# Tuning a minibinder against an OmpA family protein

The target is an OmpA family protein from Rickettsiaceae.

Target sequence: MDIHKVVLLLVVFSLAGCSTKKSIKNINSAYEATREINKISIQDDLKEKAGDKVYFAFDKTDLSKDAKNVLKKQVEWLQNNPSVQAWIEGHSDEIGTKEYNLALGLKRAIAVSKFLIAQGIEKNRLTAISYGKEKPEILEHTKRSHQLNRRSVTIIVTDQAI

Starting binder sequence: MSEEERYKARLFAILDRAASGAPGTDEREIKRELREVLEEADPDRAAPFLLSAFYRHGGDGDPDAAMARQEETVARAQREGSVDPLIEEIRKL

The two are predicted to dock like this:
Amino acid sequence: MDIHKVVLLLVVFSLAGCSTKKSIKNINSAYEATREINKISIQDDLKEKAGDKVYFAFDKTDLSKDAKNVLKKQVEWLQNNPSVQAWIEGHSDEIGTKEYNLALGLKRAIAVSKFLIAQGIEKNRLTAISYGKEKPEILEHTKRSHQLNRRSVTIIVTDQAI
Amino acid sequence: MSEEERYKARLFAILDRAASGAPGTDEREIKRELREVLEEADPDRAAPFLLSAFYRHGGDGDPDAAMARQEETVARAQREGSVDPLIEEIRKL
């Protein structure tokens, strides 16, 4: 038996053995991941292909160039997923009253919604909603946390049982 | 399906029926459903959805006007100890 044939058999056996056990684990893991993906897969697809968040300067509702670039990708995504409904959630940092920030968050959600509509998304697919400062992304009280909390989030809503 | 997602879906469904005047809508049934949902929640849980409804259905597309309307209506409801002012304003939409 040639040394080369023995080496080939050992390589094939190692690959087959490792591949078989790893493939069985990967099939079970893929099954578990498929169930998780089916529960949240539409939202994660949006995040991955377009991004789900845009950010705002303190006390502003203006859409930055970076925000508009994200929203243009969201338009393409929504056009490729025409049956999807979305909530446009507006958020603020903790500075100011609850009432002021509720209104500010609504204005941010409206700014995003109007941009999406102007780019061709049907108005009836979008619902603007504000949480004001009541649902922070980051609970810390730092300048960075405030920047991350001044945001609009596109939330995919499905009427199917998921 | 989270409790919050179920609450959101139920509240929006009731608000949309109340505002649209959908065919076959029973006025007494809509008021009963609104009272049930509004009395279940603390005001902060309902506030985002009420504000959205006032903005969508309340006229000129002015979020400051929608917020002012909500603040006045909530203040009336607090003074009366009742959700009746909220139901009344929603039915005007």

Every structure and outcome here comes from computational prediction, not from an assay.

1. P48R. In the binder's third helix, P48 rested against target I129, S130 and Y131, where a strand runs into a loop. The mutant was predicted to destabilize the complex severely. No reliable binding pose emerged, which suggests that a long, charged arginine was a poor substitute for the compact proline ring.

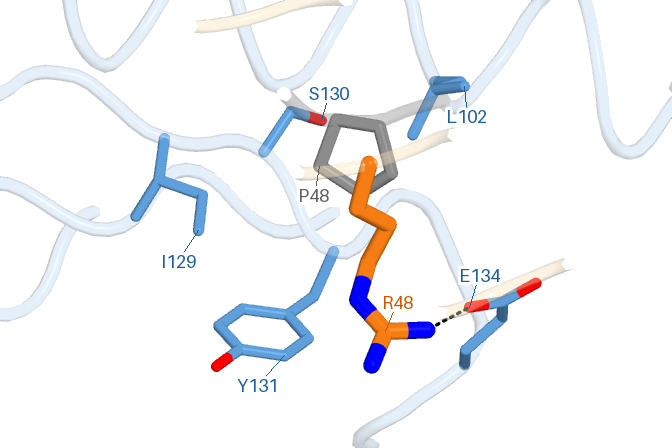
P48R near target I129, S130 and Y131, with the old side chain in gray, the new one in orange and target residues in blue. These views use one predicted model apiece and draw its polar contacts as dashes; the text goes by what most predictions agree on, which may be fewer bonds.

2. Y55F. Farther along that helix, binder Y55 lay against L106 and I110 on a target helix. Removing its hydroxyl brought a large predicted destabilization. F55 kept both contacts, although binder R56 lost its packing with target T127. The hydroxyl appeared to matter, but the contacts did not show why.

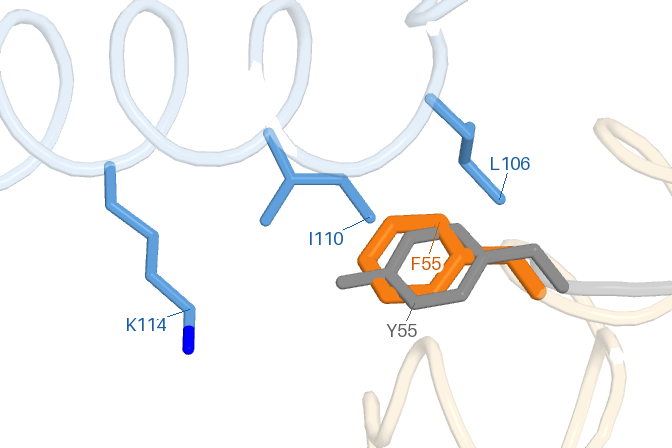
Y55F beside target L106, I110 and K114.

3. R56H. Binder R56, also in the third helix, touched T127 on a target strand. Predicted stability was essentially unchanged, and the starting design remained the current lead. Histidine packed against target T127 and A128 and hydrogen-bonded to the A128 backbone. However, the pose shifted and binder Y55 came away from target L106, so gains and losses may have cancelled.

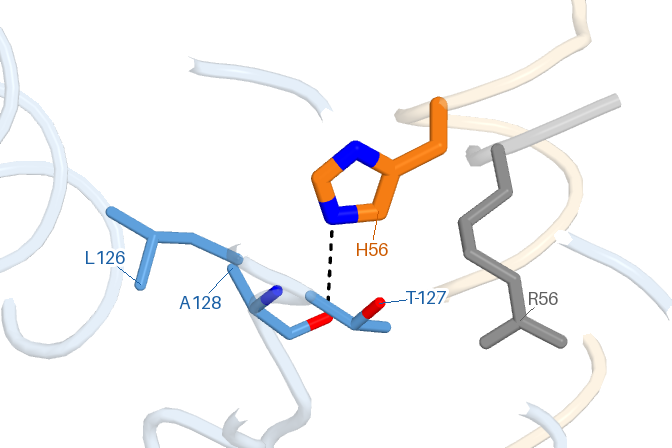
R56H with target L126, T127 and A128, the two binders superimposed.

4. L51H+R56L. In the third helix, binder L51 met the target's helical leucines L102 and L106, while R56 touched target T127. Together the changes were predicted to destabilize the complex greatly, and the binder could not be placed with confidence. A polar histidine between two leucines was a plausible cause, though the loss of arginine could also have contributed.

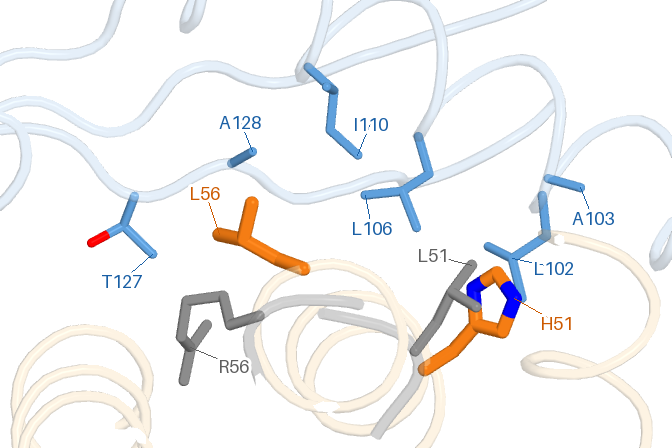
L51H+R56L among target L102, L106, T127 and A128.

5. F12W. From the binder's first helix, F12 reached W87, T127 and I129 on the target's strands. Tryptophan was predicted to stabilize the complex, and this mutant became the current lead. W12 packed steadily only against T127, which also gained a hydrogen bond from binder R56. Binder E4 and K8 lost their salt bridges to target K135 and E89, leaving K8 near the like charge of K135. The larger ring may have covered the strand surface better, but the contacts alone did not explain the gain.

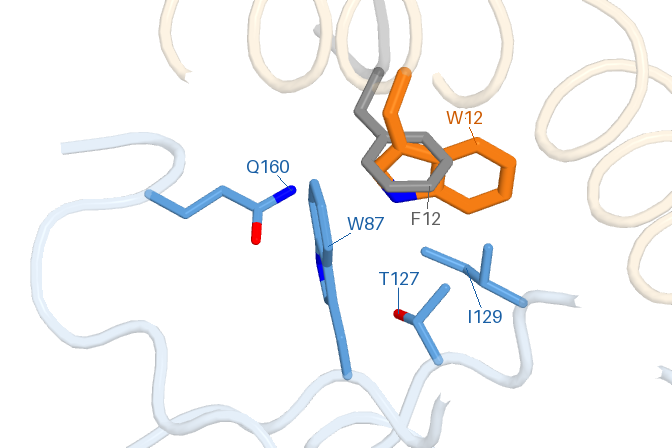
F12W beside target W87, T127 and I129.

6. H57R. Binder H57, in the third helix, had no consistent contact with the target. The prediction was a sharp destabilization of the complex. Arginine made no steady contact either, while the salt bridges of binder E4 and K8 returned. Nothing in those contacts accounted for the loss, so any effect was presumably indirect.

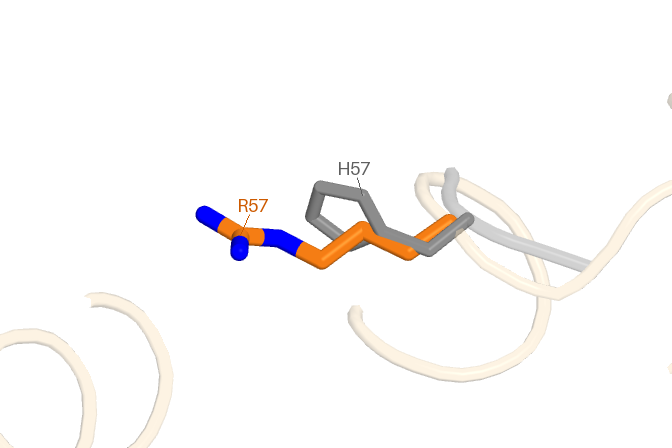
H57R, with no target residue close enough to be drawn.

7. P48A. In the current lead, binder P48 sat against target S130 and Y131. Alanine was predicted to be strongly destabilizing and left no dependable pose. Since both a long and a small replacement had fared badly, size alone seemed an unlikely explanation. Proline's ring shape, or its restraint on the backbone, may have been what this spot needed.

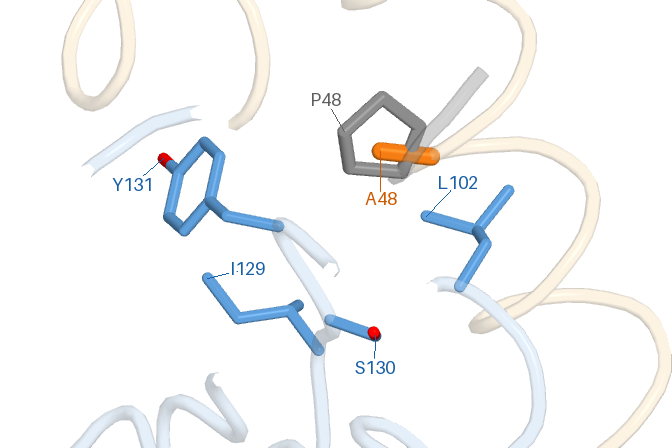
P48A next to target I129, S130 and Y131.

8. Y55W. This change put a larger aromatic ring where binder Y55 met target L106 and I110. A large predicted destabilization followed, with no trustworthy placement of the binder. Tryptophan may have been too wide for the site. Taken with the phenylalanine result, this suggested that tyrosine's particular shape and polar tip counted for more than aromatic character alone.

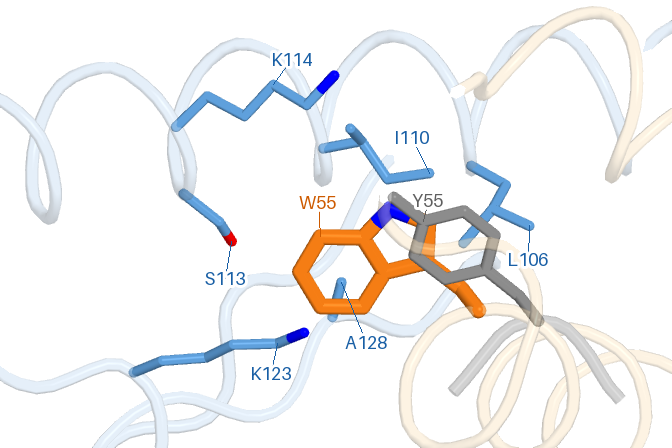
Y55W near target L106, I110, K114 and A128.

9. L51M+R56H. Binder L51 packed against target L102 and L106, and R56 now hydrogen-bonded to target T127 and the L126 backbone. The pair was predicted to destabilize the complex. Methionine kept both leucine contacts, while histidine traded arginine's hydrogen bonds for one to the target A128 backbone, plus packing on T127 and A128. Flexible methionine may have fitted less snugly, but it could not take the blame alone, because R56H had been neutral only in the starting design.

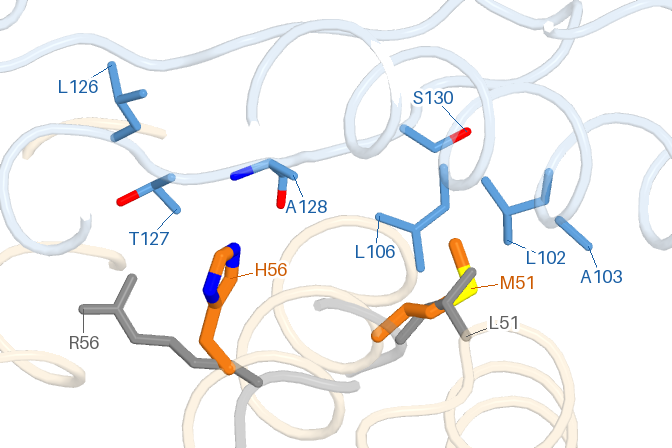
L51M+R56H with target L102, L106, L126, T127 and A128.

10. W12F+S52A. Binder W12 touched target T127, and S52, in the third helix, hydrogen-bonded to the backbone of target A128. This combination also came out as destabilizing in the prediction. Phenylalanine recovered its contacts with target W87 and I129, and A52 packed against I129 but could not form serine's hydrogen bond. Losing that bond to the strand may have hurt, although undoing the earlier tryptophan gain could have been enough.

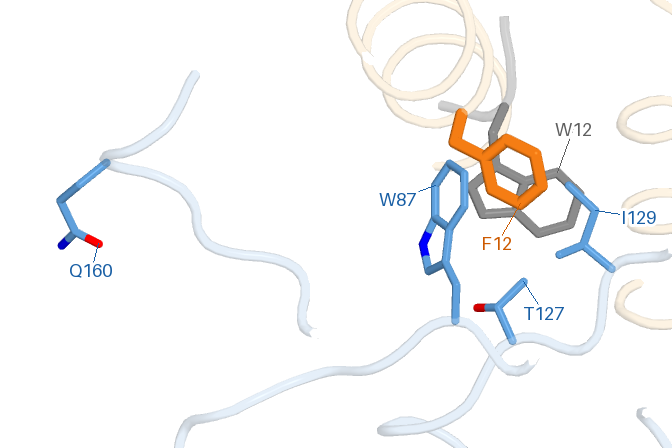
The W12F change of W12F+S52A, beside target W87, T127 and I129.

11. W12A. Here the ring of binder W12, which lay on target T127, was cut back to a methyl group. The complex was predicted to be destabilized. A12 touched only target W87, and a restored salt bridge between binder K8 and target E89 did not compensate. Alanine probably left too much of the strand surface uncovered.

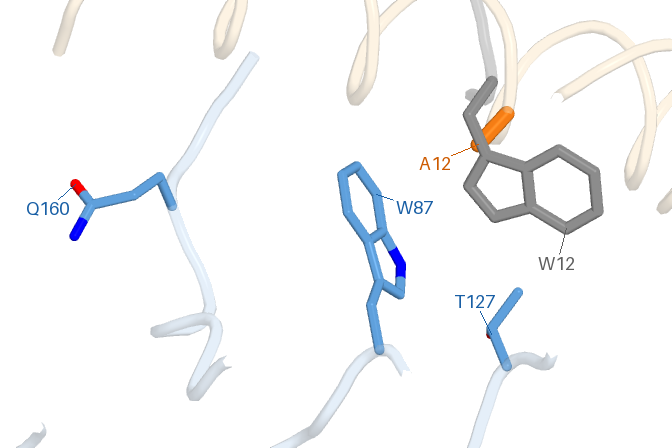
W12A near target W87 and T127.

12. W12F+A46F. Binder W12 contacted target T127, whereas A46, in the third helix, had no steady partner on the target. Predicted stability stayed about level, and the current lead was kept. F12 again reached target W87, T127 and I129, while F46 found no lasting contact. It may have indirectly offset the loss of tryptophan, but A46F was not tested alone.

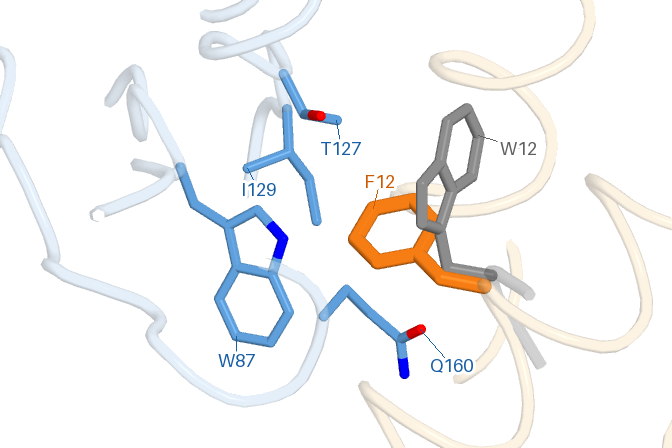
The W12F change of W12F+A46F, beside target W87, T127 and I129.

13. L51W. Binder L51 was nestled against target L102 and L106. With tryptophan there, the prediction showed heavy destabilization and no convincing pose. The bulky ring probably could not fit against the target helix. Every mutant that replaced this leucine had lost ground, consistent with a site suited to a medium-sized, branched hydrophobic side chain, although only this one changed it alone.

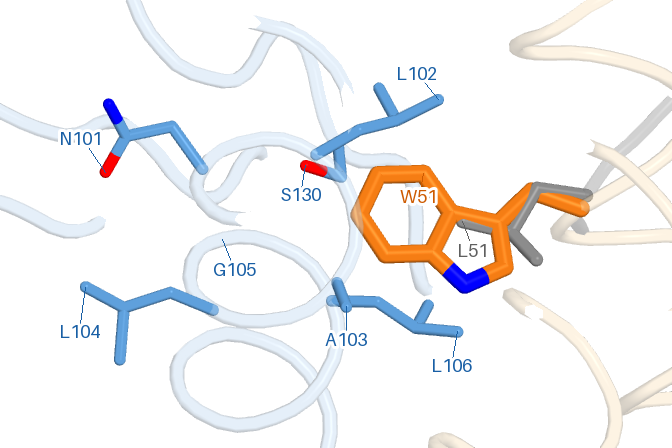
L51W among target L102, A103, L106 and S130.

14. K8A. In the first helix, binder K8 packed on target W87 and hydrogen-bonded to Y131, but also sat near the positive charge of target K135. Alanine was predicted to stabilize the complex, making this mutant the current lead. A8 still touched W87, and new packing appeared between binder E5 and target W87, binder W12 and target I129, and binder F49 and target Y131. Removing the lysine likely relieved repulsion and let its neighbours settle closer, outweighing the lost hydrogen bonds to target Y131 and, from binder R56, to T127.

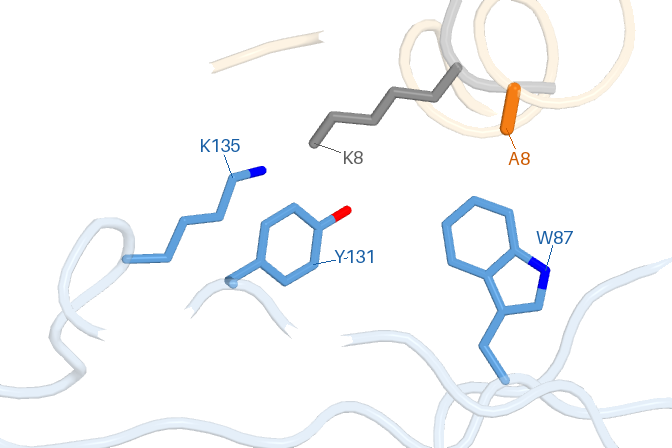
K8A with target W87, Y131 and K135.

15. A47P. Binder A47, in the third helix, only grazed target L102. Proline made no appreciable difference to predicted stability and was not carried forward. It brushed L102 just as lightly, which suggested that this position lay at the fringe of the interface and gained little from a ring.

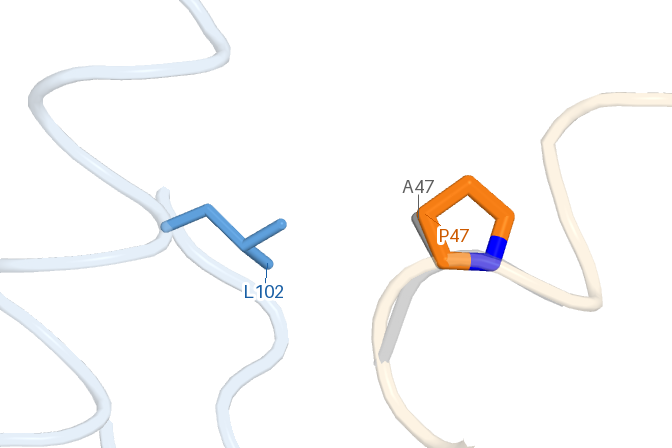
A47P next to target L102.

16. W12S. In the current lead, binder W12 spanned target W87, T127 and I129. Serine was predicted to destabilize the complex. It scarcely reached W87, and binder E5 also lost its packing there, although binder E4 regained its salt bridge to target K135. As with alanine, a small side chain apparently could not replace a broad aromatic face on these strands.

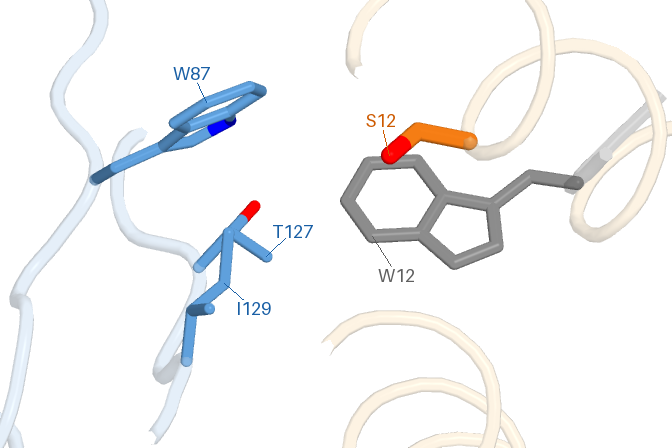
W12S beside target W87, T127 and I129.

17. H57R+Q70F. Binder H57 had no regular target contact, and Q70, in the fourth helix, made only glancing contact with target L102. The two changes together were predicted to stabilize the complex, and both were kept. F70 packed against L102, while R57 still had no steady partner on the target. Extra hydrophobic cover for the leucine was the likeliest reason, especially as H57R alone had been very harmful in an earlier lead. Still, Q70F was never isolated, and arginine might have behaved differently alongside A8 and F70.

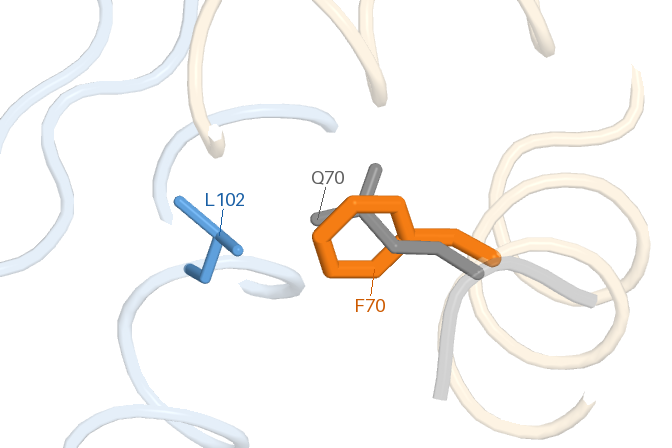
The Q70F change of H57R+Q70F, beside target L102.

That mutant was the best design overall. It carried K8A+F12W+H57R+Q70F and was predicted to form a far more stable complex than the starting design, with a confidently modelled interface.

Final binder sequence: MSEEERYAARLWAILDRAASGAPGTDEREIKRELREVLEEADPDRAAPFLLSAFYRRGGDGDPDAAMARFEETVARAQREGSVDPLIEEIRKL

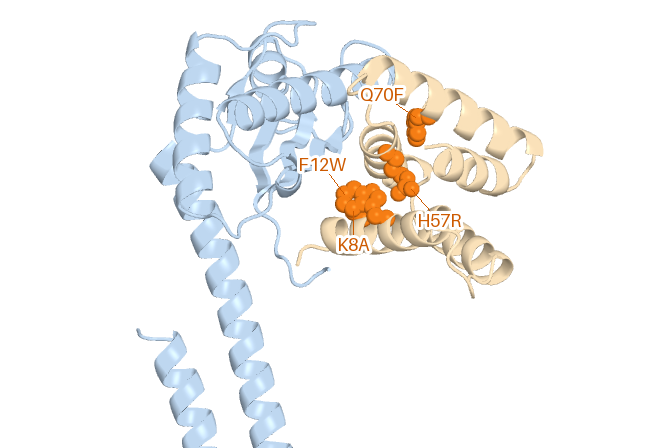
The whole final complex, with the target in pale blue, the binder in pale orange and the side chains that differ from the start as orange spheres.

The predictions favored a binder that covered two neighbouring target surfaces. On the strands and adjoining loop, target W87, T127, I129 and Y131 were best served by a large aromatic at binder position 12, preferably tryptophan, and a small, uncharged alanine at position 8, with F49 packing alongside. Proline was preferred at binder position 48, against target S130 and Y131, and binder S52 supplied a hydrogen bond to the target A128 backbone.

On the target helix, the predictions favored leucine at binder position 51 against L102 and L106, tyrosine at position 55 against I110, and probably phenylalanine at position 70 against L102. Binder P63 and M67 added packing, while binder E5, D44 and D64 formed salt bridges with target K39, K98 and K107, though none of these five was varied.

The models argued against replacing binder P48 or Y55, putting a bulky or polar ring at position 51, shrinking position 12 to alanine or serine, and placing a positive charge near target K135. They also counselled caution away from the contact surface, where H57R alone was predicted to be costly.